User: Here are the two sequences.

Target, a DUF427 domain-containing protein from Alcanivoracaceae: MKAIWRGQVIAQSNQTIVLGGHHYFPRATVDERFLVKTSLSGQHRLAGPLYYFDLHSPDGGTLANGAWHAPEAPGELAILADHIAFEASVQVTS

Starting binder, a 92-residue minibinder: GNLERLILREAKEIVEERYELLNSDDPELERFKELVLSSRSAEEAFDRYEDFIERAMKVAEKLPEISEEFEDNFDLKSVRFAVIRVKYLRAQ

Computed backbone of the complex, before any changes:
Amino acid sequence: MKAIWRGQVIAQSNQTIVLGGHHYFPRATVDERFLVKTSLSGQHRLAGPLYYFDLHSPDGGTLANGAWHAPEAPGELAILADHIAFEASVQVTS
Amino acid sequence: GNLERLILREAKEIVEERYELLNSDDPELERFKELVLSSRSAEEAFDRYEDFIERAMKVAEKLPEISEEFEDNFDLKSVRFAVIRVKYLRAQ
């Protein structure tokens, strides 16, 4: 799987996890230069609290709340704690 | 070894369960399922799974009215698959 935003591959992995219709990429496979932490949080029914990032491109483009992770995912879902998912305008394809 | 055969069997069972849960006549989804089921090693099954899951998500997007129970079941299977993949990689 590749995550493509503004014509750039911002993550690539064959080990994504699908949850709630989104691919969660291992954080090590995500280009951290694009990620800026925010104070926004959300909730997933199974994974618990979600915490958001803005996406910032080196070309100056931004996408508010364009990514998130579930660092407090409980029990069996603890594997998600080191994964990142992307907002629907980020193209995810093989 | 015995661990790899168990992991391969579990991977195939999860893929079959996800395929049956979608209840779709999509020929590409069936083809990708059969490729995973024909795998002779855990590594081969994990490589083929990427095409299966990408197609499965596209099929799921076209389904009318997906219940929370369906989505939770599908999501838990995704986590189970990831866990067995990690177990395999750590055993290498």

Where do they meet?

Reply: Binder helix 3 lies against target Met1, Asn14, Val18 and His23. Helix 4 follows the target's strand and loops from Gln15 to Gly20, reaching its Arg45 and Leu46 loop and its helical Glu76 and Leu77. Every structure and binding effect described here is a computed prediction, not a measurement.

User: What does the first step, Glu54Val with Asp72Ile in the binder, do?

Reply: It ranks far lower than the start, and the model cannot place the binder reliably. Glu54, in helix 3, hydrogen-bonds to target Ser94, while Asp72, in helix 4, forms a salt bridge with target Arg45. Hydrocarbon side chains can do neither, which may explain the drop.

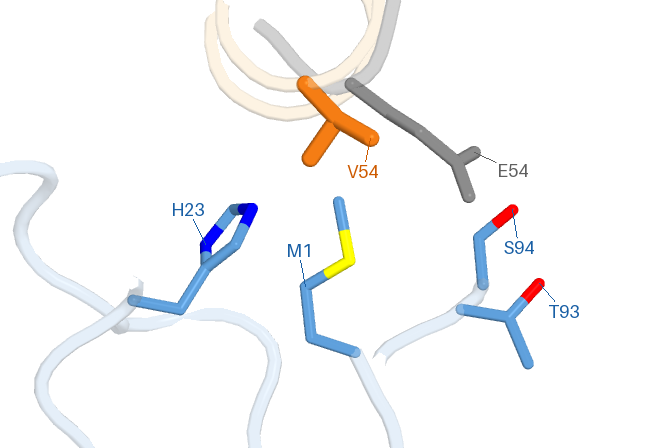
Glu54Val, overlaid on the earlier pose near target Met1, His23 and Ser94, with the old side chain gray, the new orange and the target blue. In every panel, a dashed line is a polar contact in that particular model; the text counts only contacts that most of the models share.

User: What about Lys33Arg and Glu50Asn?

Reply: The pair is predicted to bind worse. Position 33, in helix 2, stays off the target. In helix 3, Asn50 trades glutamate's backbone hydrogen bond to target Met1 for one to Asn14. Binder Glu71 and Leu76 also lose target Arg45 and Leu46, and neither replacement can be singled out.

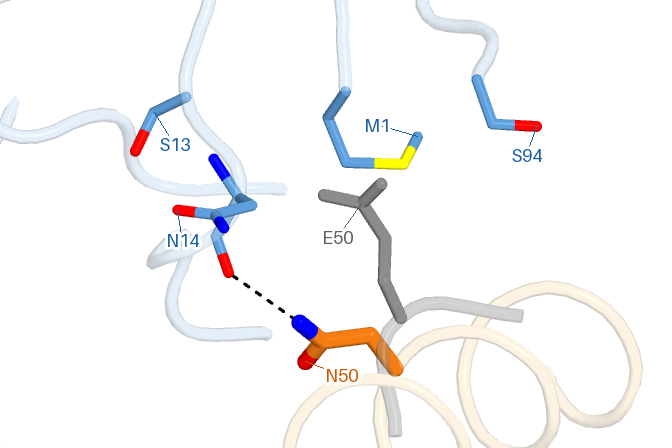
Glu50Asn beside target Met1 and Asn14.

User: And Glu50Asp with Glu68Lys?

Reply: Predicted affinity decreases sharply. The shorter Asp50 loses target Met1 and only grazes Asn14. Lys68, in helix 4, gives up a salt bridge with target Arg45 and puts like charges near each other, a plausible cost.

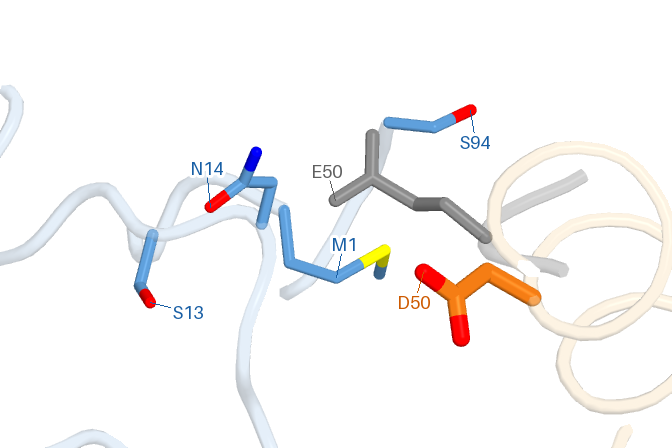
Glu50Asp near target Met1 and Asn14.

User: How do Glu68Asp and Ser78His fare?

Reply: They rank much lower, although both helix 4 positions keep their partners: Asp68 pairs with target Arg45, and His78 hydrogen-bonds to the backbone of target Val18. Binder Glu50, however, lets go of target Met1 and Asn14. The bulkier histidine may shift the binder, but the local contacts leave this unexplained.

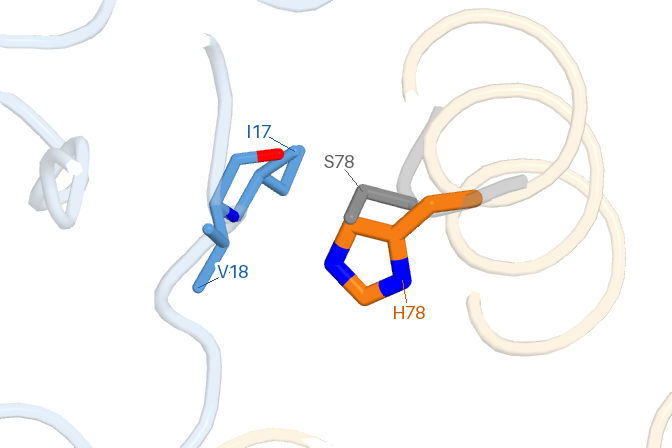
Ser78His next to target Ile17 and Val18.

User: What happens with Arg18Trp and Ile53Pro?

Reply: By the model, the binder is far less likely to bind, and its placement is uncertain. Arg18, in helix 1, only skims target Val18, whereas Ile53 rests against it. Proline lacks the backbone hydrogen a helix needs, so it may distort helix 3, though the large tryptophan could also contribute.

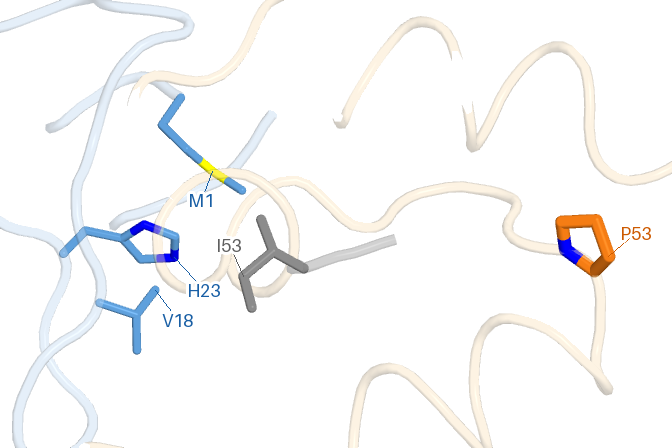
Ile53Pro, overlaid on the earlier pose near target Met1, Val18 and His23.

User: And Glu50Asn with Val83Asn?

Reply: This ranks higher and becomes the running best. Asn50 again bonds to the backbone of target Asn14. In helix 4, Val83 only brushes target Ile79, but Asn83 settles against it and uses its amide to hydrogen-bond to the backbone of target Glu76. Glu50Asn has now appeared with opposite outcomes, so its companion seems to matter.

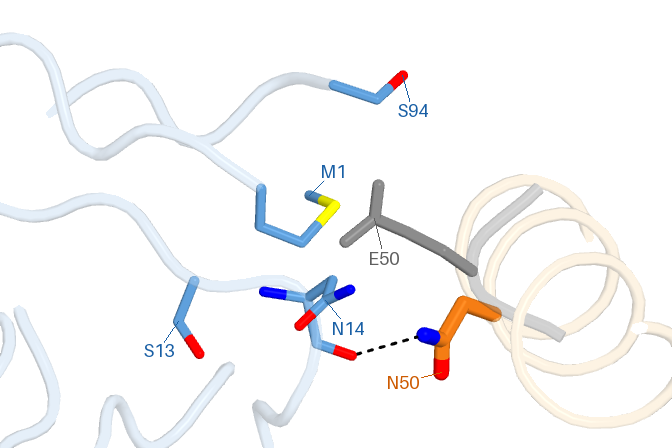
Glu50Asn with target Met1 and Asn14.

User: From there, what do Glu54Asp and Arg85Gln do?

Reply: Predicted affinity decreases. Asp54 keeps target Met1 and moves its hydrogen bonding from Ser94 to His23. In helix 4, Arg85 donates hydrogen bonds to the backbone of target Gln15 and Thr16, while the shorter, neutral glutamine makes no lasting contact. That loss is a likely contributor.

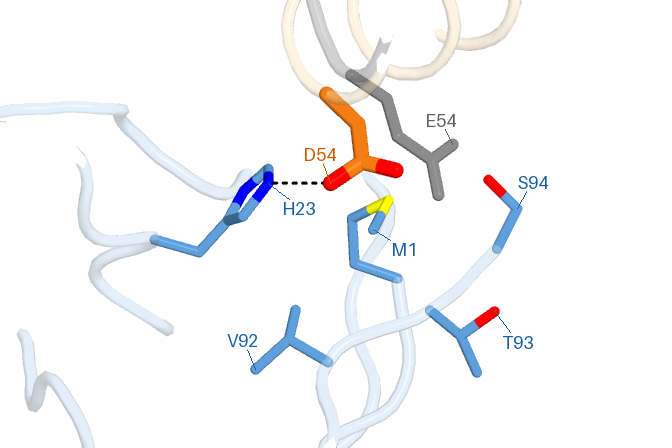
Glu54Asp among target Met1, His23 and Ser94.

User: What about Leu29Phe and Val86Lys?

Reply: The design is predicted to bind better, and both replacements are carried forward. Position 29, in helix 2, is away from the target either way. In helix 4, Lys86 lies against target Ile79, which valine scarcely reaches. Lysine's long hydrocarbon stem may supply the reach, though Phe29 could help within the binder.

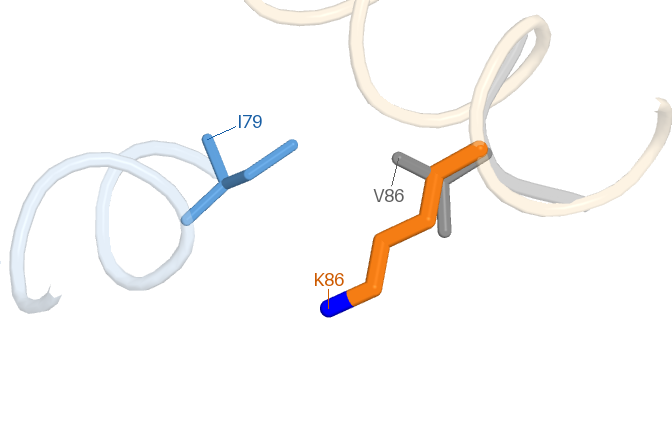
Val86Lys beside target Ile79.

User: And Leu6Tyr with Arg18Leu?

Reply: Predicted affinity increases, making this the running best. Neither helix 1 position holds a contact with the target, before or after. Elsewhere, binder Glu71 forms a salt bridge with target Arg45 and Asp72 nestles against that arginine, while Glu54 loses contacts with target Ser94. Any benefit is presumably indirect, through the binder's fold.

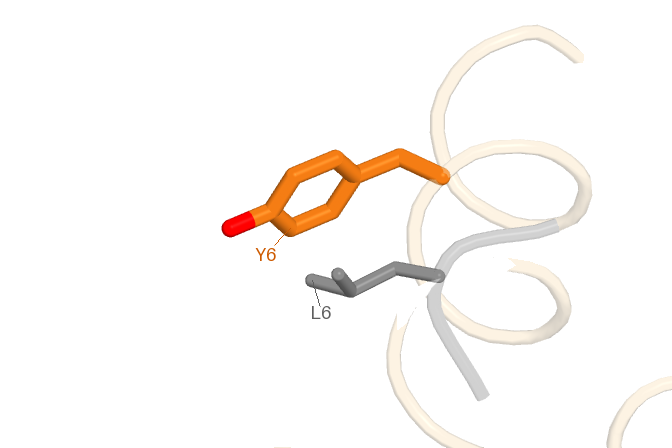
Leu6Tyr, with no target residue close enough to draw.

User: How does Val79Ala with Arg85Lys compare?

Reply: It ranks far lower. In helix 4, Ala79 still meets target Glu76 and Leu77, but offers less nonpolar surface than valine. Lys85 keeps the charge yet loses the backbone hydrogen bonds to target Gln15 and Thr16, suggesting that arginine's broad guanidinium group matters. Binder Asn50 also loses its bond to target Asn14.

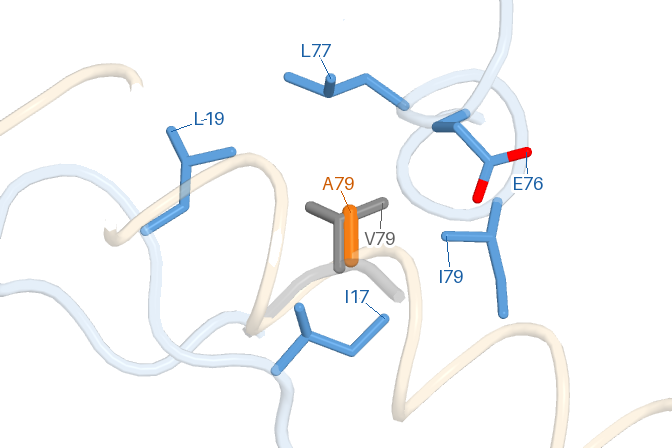
Val79Ala near target Glu76, Leu77 and Ile79.

User: What about Lys77Leu and Asn83Val?

Reply: The ranking is about the same, and the running best stays. Binder position 77, in helix 4, does not engage the target. Val83 keeps the contact with target Ile79 but loses the hydrogen bond to Glu76. That bond therefore looks dispensable here, unless the new leucine compensates.

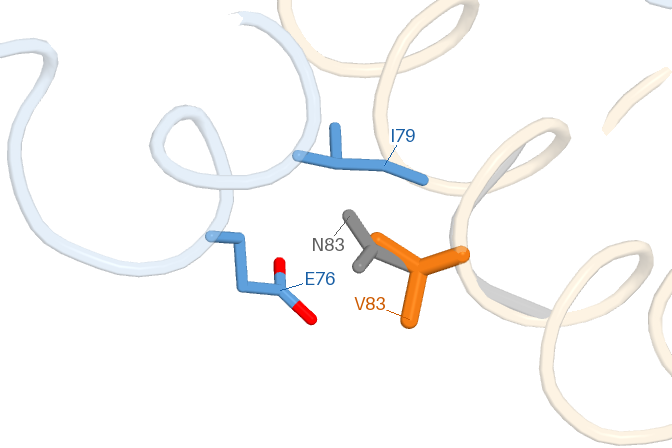
Asn83Val beside target Glu76 and Ile79.

User: And Glu54Met with Asp75Tyr?

Reply: The model makes binding much less likely. In the running best, Glu54 touches target Met1 and hydrogen-bonds to His23; methionine only leans on His23. In helix 4, Tyr75 keeps target Leu19 but replaces aspartate's hydrogen bond to the Gly20 backbone with simple contact. This target loop may suit a small polar partner better.

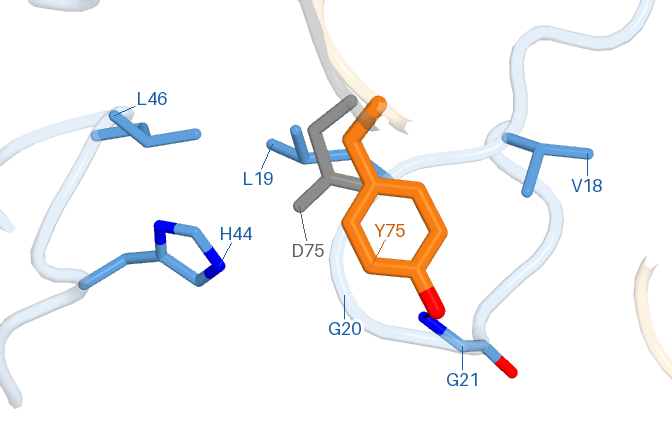
Asp75Tyr near target Leu19, Gly20 and Leu46.

User: What do Ser78Leu and Val79Ala do?

Reply: They are predicted to bind far worse. Leu78 touches target Val18, but has no hydroxyl to continue serine's hydrogen bond to its backbone. Ala79 again meets target Glu76 and Leu77 with a smaller side chain. Both steps containing it drop steeply, though neither isolates it.

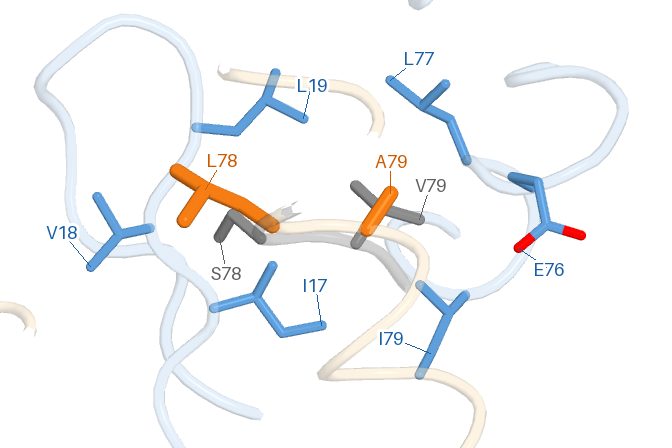
Val79Ala and Ser78Leu with target Val18, Glu76 and Leu77.

User: And Glu71Tyr with Leu76Val?

Reply: This step ranks lower. Both sit in helix 4: Tyr71 gives up the salt bridge with target Arg45, and the shorter Val76 hardly reaches target Leu46. The binder's hold on this loop appears to loosen in both its charged and nonpolar parts.

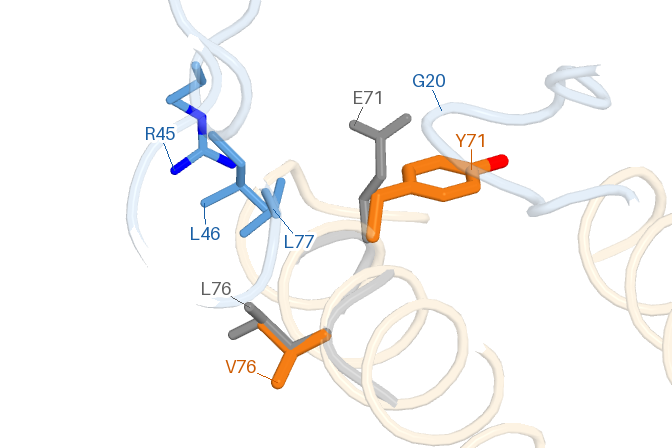
Leu76Val and Glu71Tyr near target Arg45 and Leu46.

User: What about Asp72Ala and Arg80Gln?

Reply: Binding becomes less likely, by the model. Ala72 loses target Arg45 and most of its contact with Leu46, and binder Glu71's salt bridge disappears too. Gln80, also in helix 4, gives up only a faint contact with target Glu76, so the missing acid is the likelier cause.

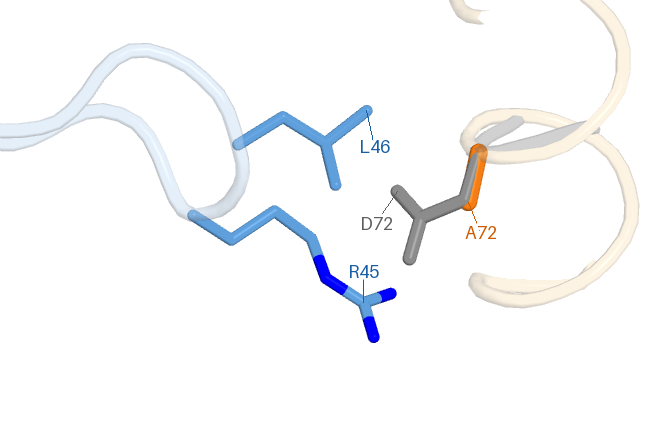
Asp72Ala beside target Arg45 and Leu46.

User: How do Asp75Phe and Lys86Leu fare?

Reply: Predicted affinity decreases greatly. Phe75 reaches target Leu19, His44, Leu46, Leu77 and Leu80, but loses the hydrogen bond to Gly20. Leu86 keeps target Ile79. Binder Asp72, Val79 and Asn83 each shed contact, so the ring may gain its neighbors by displacing helix 4.

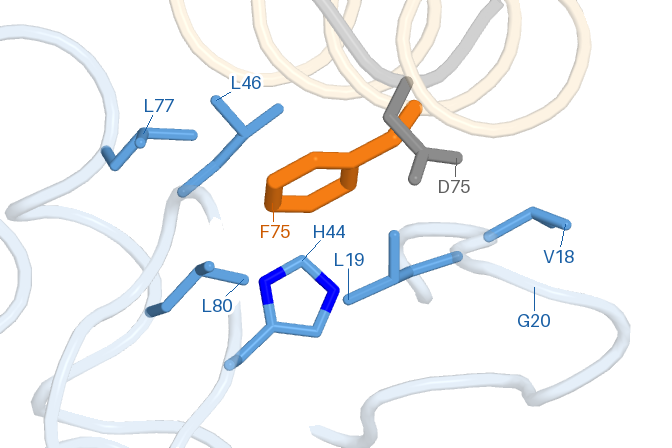
Asp75Phe among target Leu19, Gly20, His44, Leu46, Leu77 and Leu80.

User: And Glu54Gln with Asp75Asn?

Reply: Predicted binding is essentially unchanged, and the running best stands. Gln54 keeps target Met1 without bonding to His23. Asn75 preserves both the contact with target Leu19 and the hydrogen bond to Gly20. Neither charge seems essential, and size and hydrogen bonding probably matter more at binder position 75.

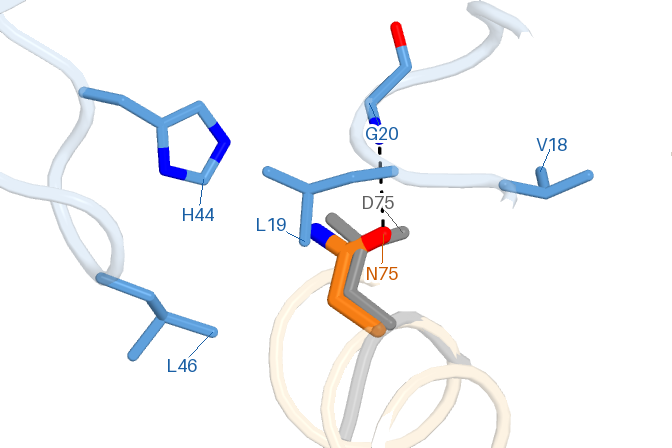
Asp75Asn next to target Leu19 and Gly20.

User: What happens with Glu54Arg and Asp72Pro?

Reply: The design ranks far lower, with no dependable docking. Arg54 puts a longer, positive side chain by target Met1 and His23. Pro72 removes the acid that pairs with target Arg45 and may bend helix 4. Either could be responsible.

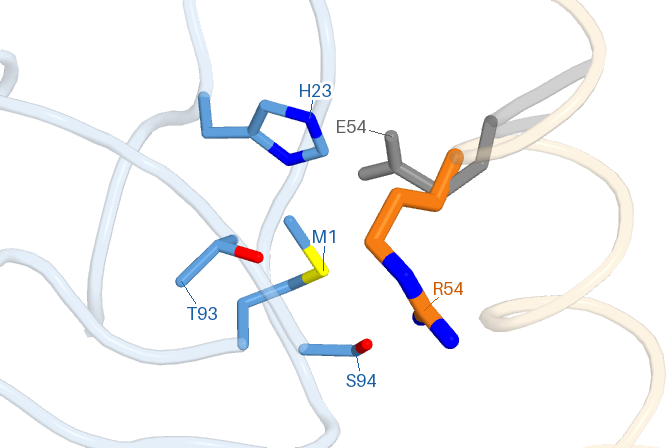
Glu54Arg, overlaid near target Met1, His23 and Ser94.

User: And Val79Tyr with Arg80Tyr?

Reply: It is predicted to bind much worse, and again the model finds no reliable placement. Val79 fits against target Glu76 and Leu77, while Arg80 merely skirts Glu76. Adjacent aromatic rings are probably too bulky against this target helix.

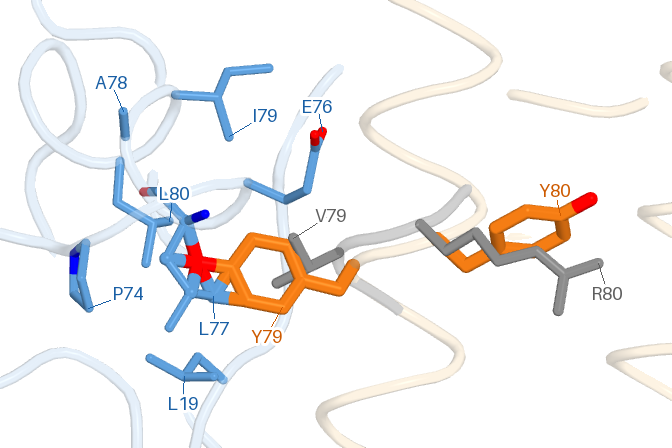
Val79Tyr and Arg80Tyr near target Glu76, Leu77 and Ile79.

User: Which design is best overall?

Reply: The one carrying Leu6Tyr, Arg18Leu, Leu29Phe, Glu50Asn, Val83Asn and Val86Lys. It ranks far higher than the start, and its predicted interface is confident.

Final binder: GNLERYILREAKEIVEELYELLNSDDPEFERFKELVLSSRSAEEAFDRYNDFIERAMKVAEKLPEISEEFEDNFDLKSVRFANIRKKYLRAQ

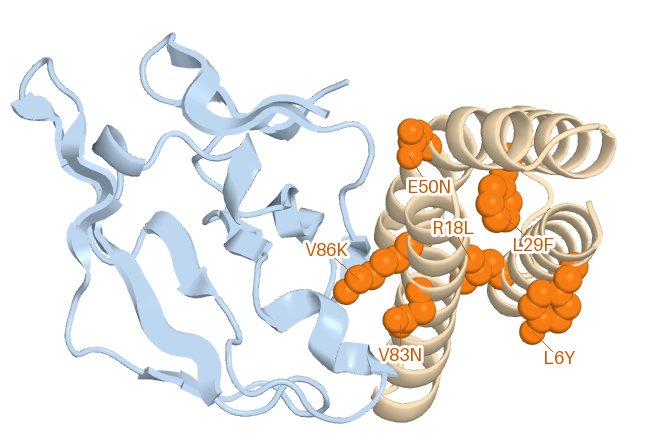
The whole final complex, with the target pale blue, the binder pale orange and side chains that differ from the start as orange spheres.

User: What does this target want from a binder?

Reply: The predictions favor a helix 4 that mixes charge pairing, backbone hydrogen bonds and modest nonpolar side chains, though the paired replacements make each preference an inference. Binder Glu68, Glu71 and Asp72 supply acids for target Arg45, with Leu76 covering its neighbor Leu46. Aspartate or asparagine at 75, serine at 78 and arginine at 85 meet the target backbone at Gly20, Val18 and Gln15 to Thr16, respectively. Valine suits position 79, against target Leu77, while asparagine or valine at 83 and lysine at 86 cover target Ile79.

In helix 3, the favored design has Asn50 bonding to target Asn14, nonpolar Ile53 and Met57 on target Val18, and glutamate at 54 by target Met1, where glutamine also seems tolerated. The predictions argue against helical prolines, losing the acids around target Arg45, aromatic rings at 75 or 79, larger residues at 78, and shortening Val79 or Arg85.